Engineer: A leucine near the target's C-terminus lies where the nanobody's CDR1 and CDR3 meet, beside a β-strand. The target is a ComGF family competence protein from an unclassified Virgibacillus, possibly just one domain of it.

The target sequence is: MLKSISNQSDIHELSIQQFFQHLRNEVMQATDIRIVANKLLLESNGATVSFELYQELIRRQVNGLGHEIYVRGVKDFSLAPLSYGFQIIITSTEGDTFEKDIILYE

The starting nanobody is: EVQLQESGGGLVQAGGSLRLSCAASGSLSILSVMGWYRQAPGKQREVVAVIDFAGSTNYVDSVKGRFTISRDNAKNTVYLQMNSLKPEDTAVYYCNVKNGFRNPKDEWGKGTLVTVSS

Predicted structure:
């Protein structure tokens, strides 16, 4: 168990899958969603929650404050609009690419 | 609240072209739909073209093949390229955004006059 976690590729995949699950949960609770300069912005409970690439990290902030880290070793964090949601594309510093479609209902 | 500013209207001869622009204040929802509507004297306002945030478009039949709607999300701006203009295209053209995720609200520009002379 610890040996599989100590593998950098396995740890990276786990943290990205946990991030996707967390993000999906936050998105489903949001009252509005925007993409601005490749940041994901969520309106929730009177606050703006953001997710962004910062110094090879995906970090979460609330109203532009805080430094909550969700994923390490990230080279690129890309958001592509869909007609009924958006796609998240994460490229690791090791070159692996991870994709997740988030489907929204209006 | 989102504010919309149209530009690009004017007088043009039949067969000519115009390009309308409409800039929205601030950022828009990921599910926002922008569009152009028009209202001729004595007529009701009608949809011309709409475009969602992902770039998917719909047009009224009378403008298909002549008008092209496009959108620049970084600038929060929608465009309407109007080619092969006809006198029946004469109207005030209004920019619209249906903004909001769960309870979208219509916001309207003040309109820009397009006159197509025969």
């Amino acid at each position: 168990m610890l040996k599989s976690i100590s593998n950098q590729s396995d740890i990276h995949e786990l943290s990205i899958q946990q991030f996707f699950q967390h993000l999906r949960n936050e998105v489903m609770q949001a009252t509005d969603i925007r993409i601005v300069a490749n940041k994901l912005l969520l309106e929730s409970n009177g606050a703006t929650v953001s997710f962004e690439l910062y110094q090879e990290l995906i970090r979460r902030q609330v109203n532009g404050l805080g430094h909550e880290i969700y994923v390490r070793g990230v080279k690129d964090f890309s958001l592509a609009p869909l007609s009924y949601g958006f796609q998240i594309i994460i490229t690791s510093t090791e070159g692996d690419t991870f994709e997740k479609d988030i489907i929204l209902y209006e | 609240e989102v504010q919309l500013q149209e530009s690009g209207g004017g007088l043009v001869q039949a067969g000519g072209s115009l390009r309308l622009s409409c800039a929205a204040s601030g950022s828009l929802s990921i599910l926002s739909v922008m569009g152009w509507y028009r209202q001729a004297p004595g007529k009701q306002r009608e949809v011309v073209a709409v475009i969602d945030f992902a770039g998917s478009t719909n047009y009224v039949d009378s403008v298909k093949g002549r008008f092209t709607i496009s959108r620049d999300n970084a600038k929060n701006t929608v465009y309407l390229q109007m080619n092969s203009l006809k006198p029946e295209d004469t109207a005030v053209y209004y920019c619209n955004v249906k903004n909001g995720f769960r309870n979208p609200k219509d916001e309207w520009g003040k309109g820009t006059l397009v006159t197509v002379s025969s």

Analyst: That leucine is L104, and the strand runs from target T31 to V36. CDR2 rests on a neighbouring stretch, target P81 to S83. Numbering is sequential along each chain and follows no antibody scheme. All structures and binding outcomes here are computed, not measured. Each mutant is built on the best design so far, the reference, and compared with it.

Engineer: What happens with L28V in CDR1 and F101Y in CDR3?

Analyst: Predicted affinity is much lower. In the reference, binder L28 only grazes target R34, while binder F101 packs against target T31, D32, I33 and L104. The mutant has no reliable pose, so neither mutation can be singled out.

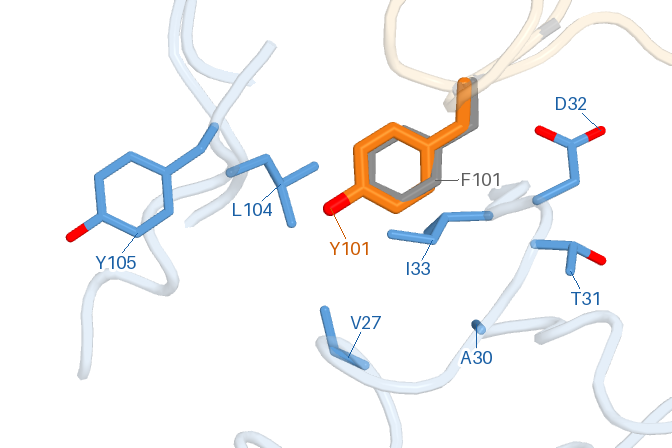
F101Y near target T31, D32, I33 and L104, with the old side chain gray, the new one orange and target residues blue. Only one of the repeated predictions is pictured each time, with dashes for its possible hydrogen bonds; the text follows the consensus of the predictions, so the two can differ.

Engineer: And I30V with G100D?

Analyst: This mutant has far lower predicted affinity and no trustworthy placement. Binder I30 pairs its backbone with target I33 and packs among target I33, I35, F86 and L104. Valine may underfill that hydrophobic patch, while aspartate at binder 100 could bring negative charge close to target D32.

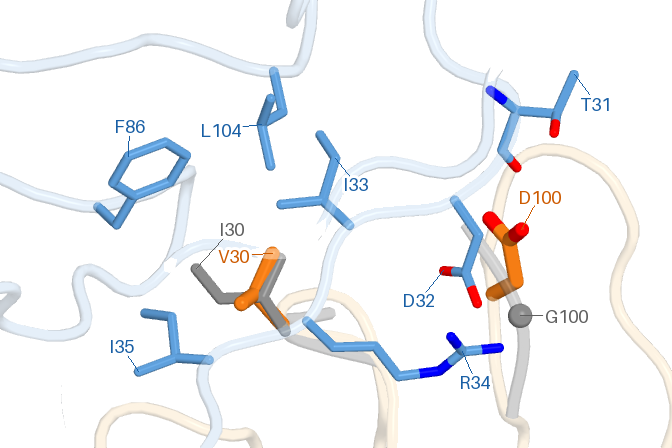
I30V and G100D with target D32, I33, I35 and F86.

Engineer: What about I30L with R102I?

Analyst: Predicted affinity is again much lower, and the pose is uncertain. Leucine moves the branch point of binder 30. Isoleucine cannot supply the side-chain hydrogen bonds that binder R102 makes to the backbone of target M28 and A30. Either could matter.

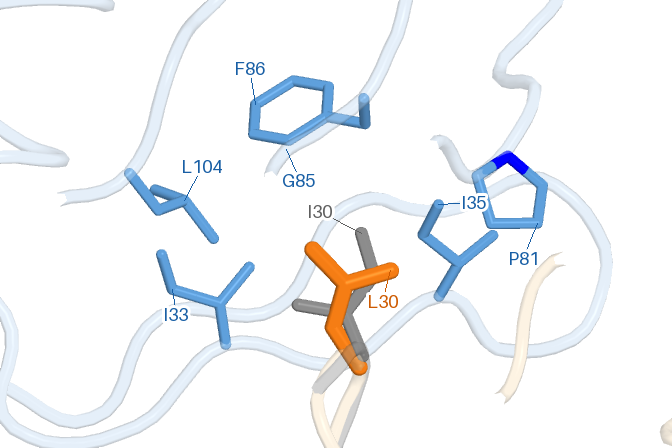
I30L among target I33, I35, F86 and L104.

Engineer: How do S29F and F101L fare?

Analyst: They give much lower predicted affinity, with no dependable model of the complex. Binder S29 loses the hydroxyl that bonds to target D32, and binder 101 loses its flat ring. I cannot separate those costs.

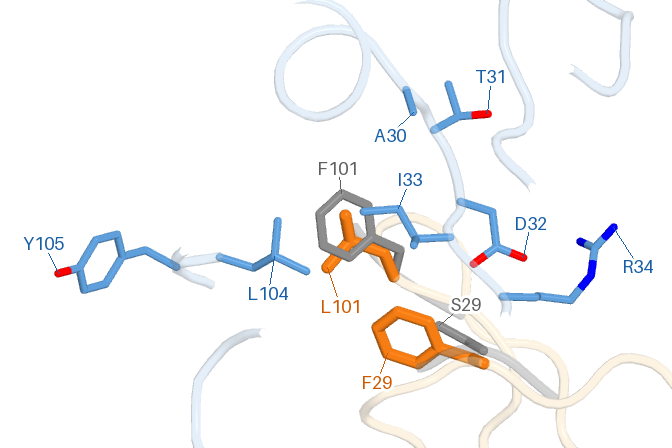
S29F and F101L beside target T31, D32, I33 and L104.

Engineer: Suppose two neighbours swap, I30L and L31I?

Analyst: Predicted affinity is far lower, and no convincing pose emerges. Both binder residues pack against target L104 in the reference. The swap preserves size and hydrophobicity, so shape or backbone preference probably matters here.

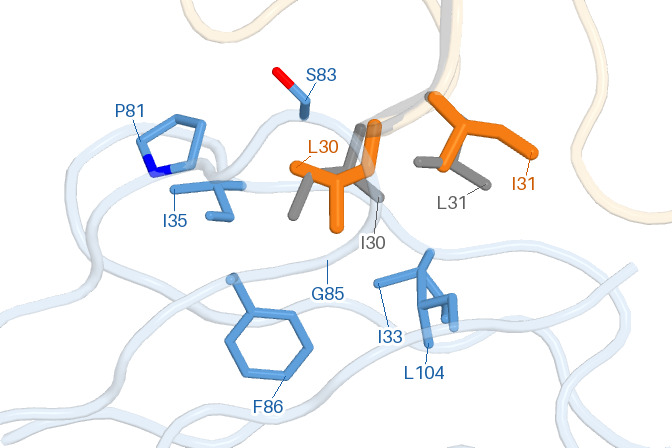
I30L and L31I near target I33, F86 and L104.

Engineer: What do S27W in CDR1 and D52F in CDR2 do?

Analyst: They leave predicted affinity much lower and the binding mode unresolved. Binder S27 hydrogen-bonds to target R34, and binder D52 to target S83. Bulky rings replace both small polar partners, which plausibly sacrifices those bonds.

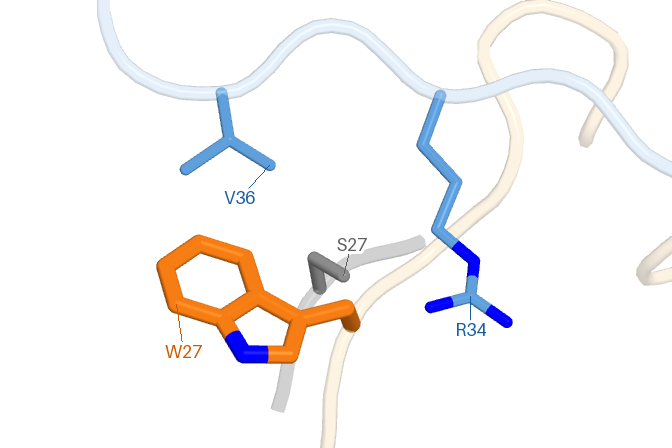
S27W next to target R34 and V36.

Engineer: And A54W with P104R?

Analyst: The prediction is for much lower affinity, without a credible pose. Binder A54 sits against target P81 and L82, where tryptophan may not fit. Binder P104 only brushes target E106, but removing the proline could loosen CDR3.

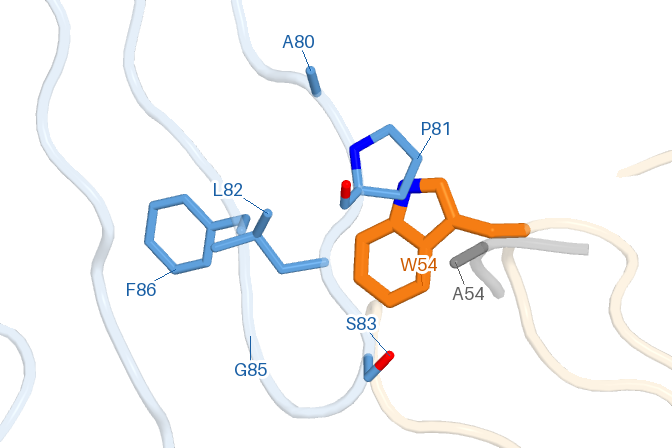
A54W beside target P81, L82 and S83.

Engineer: What does L28Y do alone?

Analyst: Even alone, it makes predicted affinity far lower and the pose unreliable. The leucine's faint contact with target R34 doesn't explain that. I infer that binder L28 helps shape CDR1, which would also fit the mutant containing L28V.

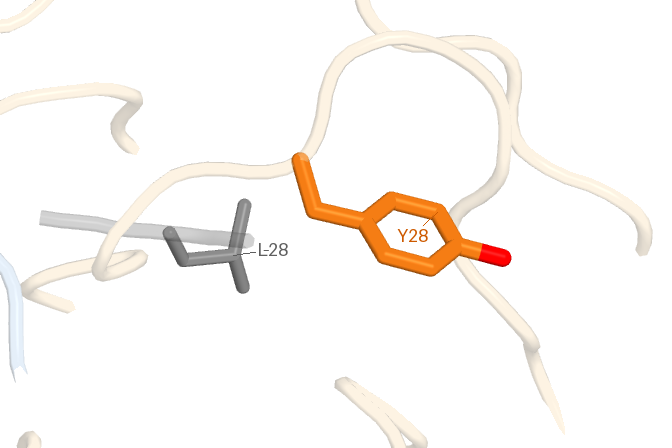
L28Y laid onto the reference pose, with no target residue close enough to be drawn.

Engineer: How about F53Y with F101Y?

Analyst: Predicted affinity is higher, and this becomes the reference. Binder Y53 packs on target P81 as the phenylalanine did. Binder Y101 keeps the old packing, bonds through its backbone to target D32 and reaches the backbone of target Y105, presumably with its hydroxyl. Binder R102 also gains a backbone pairing with target T31. The new bonds cluster in CDR3, but the two mutations share the credit. With tyrosine accepted at 101 here, L28V looks the likelier cause of the first mutant's drop.

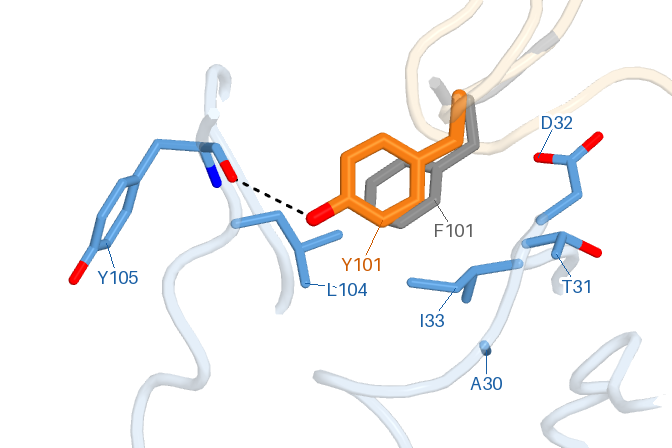
F101Y with target T31, D32, I33, L104 and Y105.

Engineer: What comes of I30M?

Analyst: Much lower predicted affinity. Binder M30 keeps the backbone pairing with target I33, but trades contact with target R34 and L104 for P81. Binder R102 loses its pairing with target T31. Isoleucine's compact, branched shape seems to suit this patch better than a flexible chain, consistent with the valine and leucine mutants.

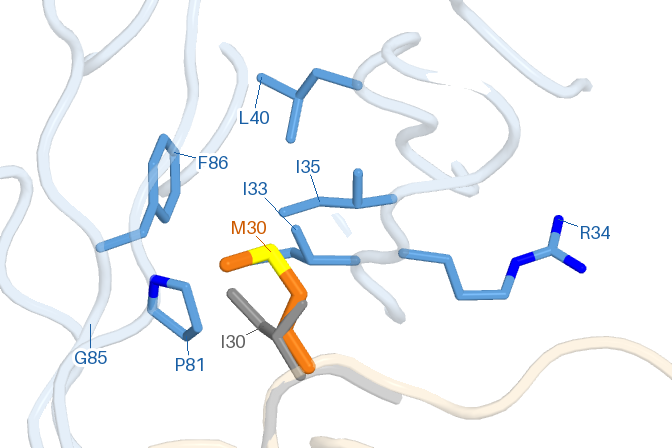
I30M among target I33, I35, P81 and F86.

Engineer: And L31M, one position along?

Analyst: Here predicted affinity is higher, so the mutation joins the reference. Binder M31 retains the leucine's contact with target L104 and adds target Y84. A longer, unbranched side chain probably spans the gap between those two loops more easily.

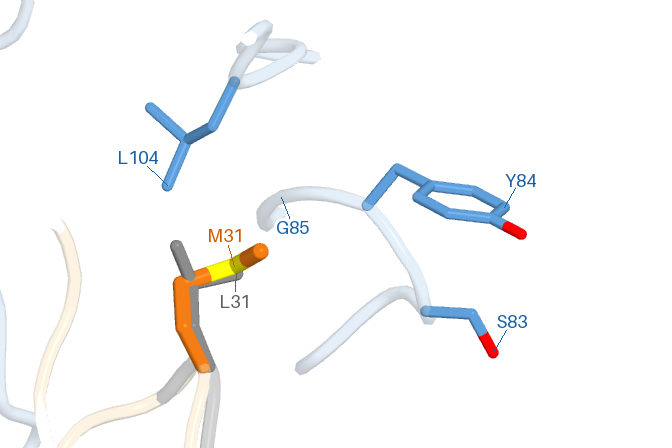
L31M near target Y84 and L104.

Engineer: What about N99S with Y101F?

Analyst: Predicted affinity is much lower. Binder 99 makes no lasting contact as either residue. Binder F101 packs as the tyrosine did but loses the backbone bond to target D32, while binder S29 gains a bond to the backbone of target I33. Such modest changes hardly explain the size of the drop, though CDR3 may sit differently.

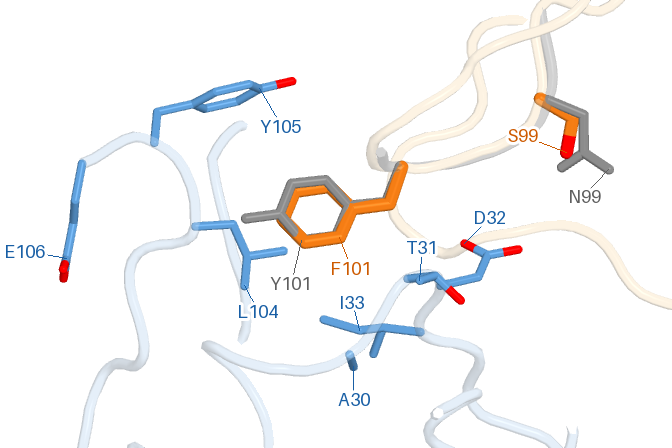
Y101F and N99S with target T31, D32, I33 and L104.

Engineer: How does M31K with K98R compare?

Analyst: The pair has higher predicted affinity and is the new reference. Binder K31 gives up target Y84, still packs on target L104 and hydrogen-bonds to the backbone of target S83. Lysine suits such a spot, offering a hydrocarbon stem and a polar tip. Binder R102 shifts its bonds from the backbone of target M28 and A30 to that of Y105. Binder 98 has no persistent contact before or after, but an indirect contribution remains possible.

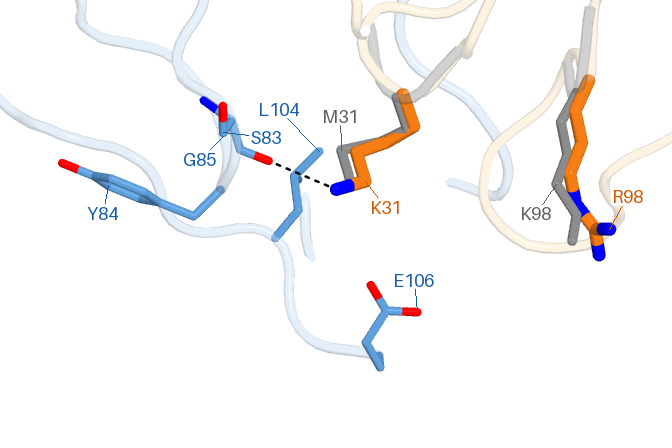
M31K and K98R with target S83, Y84, L104 and E106.

Engineer: And L28E with Y101K?

Analyst: Predicted affinity is far lower, with no pose to rely on. Charges replace both the leucine that may support CDR1 and the ring lying against target T31, D32, I33 and L104. Either could unseat the binder.

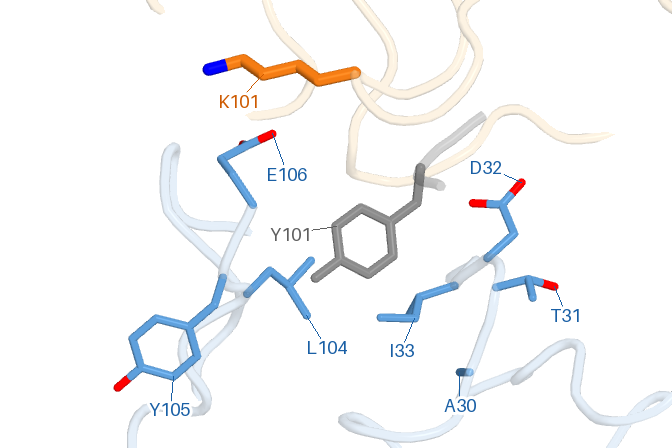
Y101K laid onto the reference pose, near target D32, I33 and L104.

Engineer: What does I30L do alongside K31H?

Analyst: The result is much lower predicted affinity. Binder L30 keeps most of the isoleucine's contacts, exchanging target R34 for P81. Binder H31 leaves target S83 and L104 to bond with and pack on E106, and binder R102 regains its bonds to target M28 and A30. Those additions evidently don't compensate, perhaps because CDR1 fits less well around target L104.

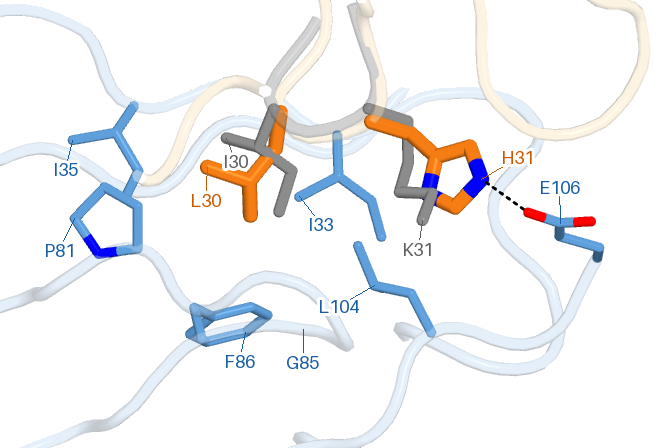
I30L and K31H with target I33, F86, L104 and E106.

Engineer: What about G100N with Y101K?

Analyst: For that pair, predicted affinity is far lower. Binder K101 abandons all the tyrosine's contacts and touches target E106 instead, while binder N100 lacks the glycine's slight contact with target D32. Binder K31 loses its bond to target S83, and binder R102 its bonds to target T31 and Y105. The spread of losses suggests that this part of CDR3 positions much of the interface.

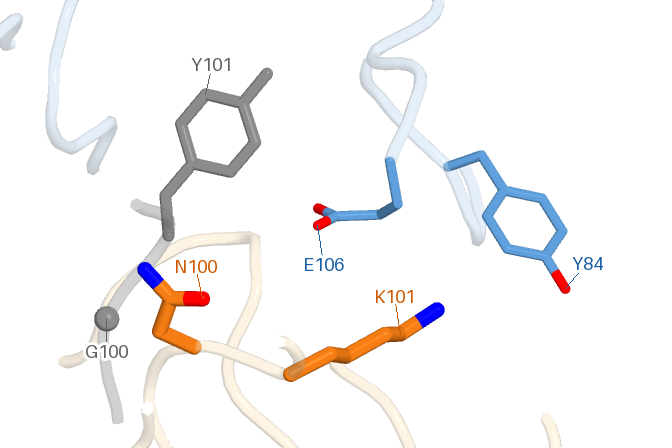
Y101K and G100N near target Y84 and E106, with the old binder laid onto the new pose.

Engineer: And S56F with G100P?

Analyst: Much lower affinity is predicted. Binder 56, in CDR2, merely skims target S83 either way. Binder P100 has no stable contact, neighbouring Y101 loses target L104 and its bond to target D32, and binder K31 loses its bond to target S83. Proline may forbid a backbone shape that glycine allows, although S56F could contribute.

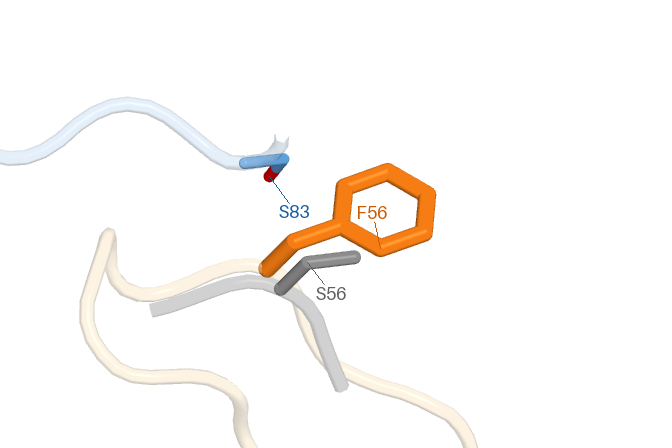
S56F beside target S83.

Engineer: How do G100T and Y101F come out?

Analyst: Predicted affinity is lower. Binder T100 grazes target E106 instead of D32. Binder F101 stays on target T31, D32 and I33 but loses L104 and both hydrogen bonds. Binder N99 picks up a bond to target D32, and binder R102 swaps its pairing with target T31 for bonds to M28 and A30. CDR3 appears to settle less favorably, through either mutation or both.

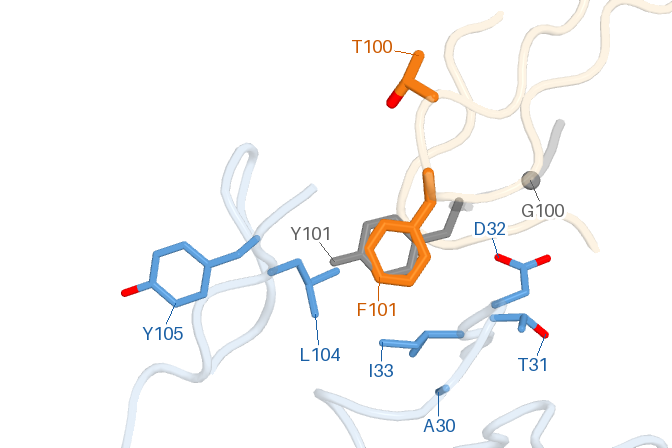
Y101F and G100T with target T31, D32, I33 and L104.

Engineer: What about K31R with Y101W?

Analyst: Predicted affinity is essentially unchanged, so the reference stays. Binder R31 repeats the lysine's contacts with target S83 and L104. Binder W101 keeps the tyrosine's packing and backbone bond to target D32, and extends to target V27 and A30, but lacks the bond to target Y105. The extra packing may offset that loss.

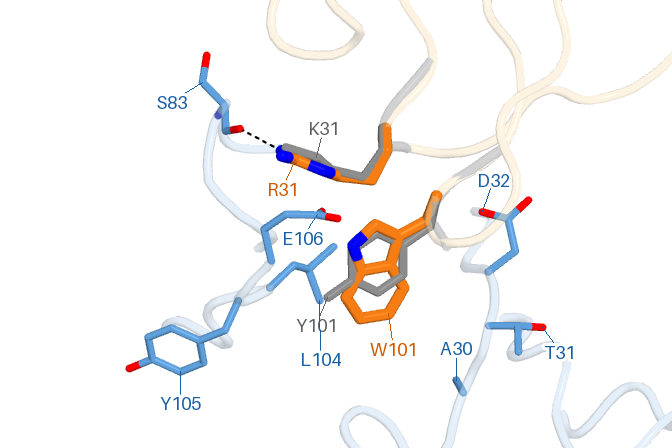
Y101W and K31R with target A30, D32, S83 and L104.

Engineer: Which design is best overall?

Analyst: The reference carrying L31K, F53Y, K98R and F101Y. Its predicted affinity is much higher than the starting nanobody's, and its interface is modelled with confidence.

Its sequence is: EVQLQESGGGLVQAGGSLRLSCAASGSLSIKSVMGWYRQAPGKQREVVAVIDYAGSTNYVDSVKGRFTISRDNAKNTVYLQMNSLKPEDTAVYYCNVRNGYRNPKDEWGKGTLVTVSS

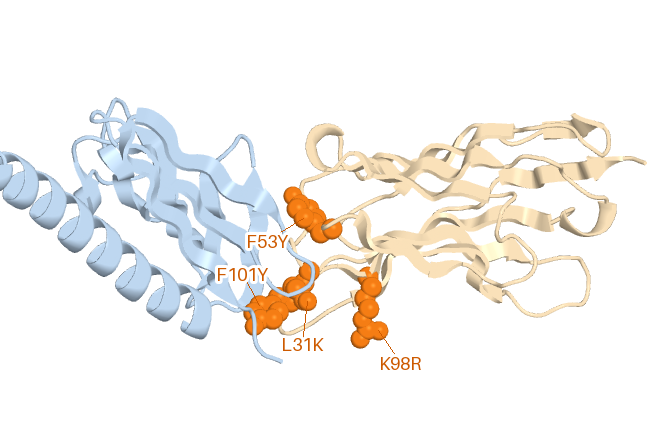
The final complex, with the target pale blue, the binder pale orange and side chains that differ from the start as orange spheres.

Engineer: So what does this target want from a binder?

Analyst: The predictions favor backbone pairing along target T31 to I33, with close packing around target L104. Binder 30 does best as isoleucine, against target I33, I35 and F86. Binder 101 suits an aromatic ring with a polar group, tyrosine or, in the pairing tried, tryptophan. Binder 31 favors a long, unbranched chain that lies on target L104, ideally tipped with a donor for the backbone of target S83, as in lysine or arginine.

Around that core, the best model keeps binder S27, S29 and D52 bonded to target R34, D32 and S83 respectively, binder Y53 and A54 against target P81, and binder R102 bonded to target T31 and Y105. These positions change only in paired mutations, so their individual needs are less certain.

The predictions argue against bulky rings in place of those small residues, lysine at binder 101 and even close substitutes for binder I30. They also favor leaving binder L28 and G100 alone: both scarcely touch the target, yet every mutant that replaces either has lower predicted affinity.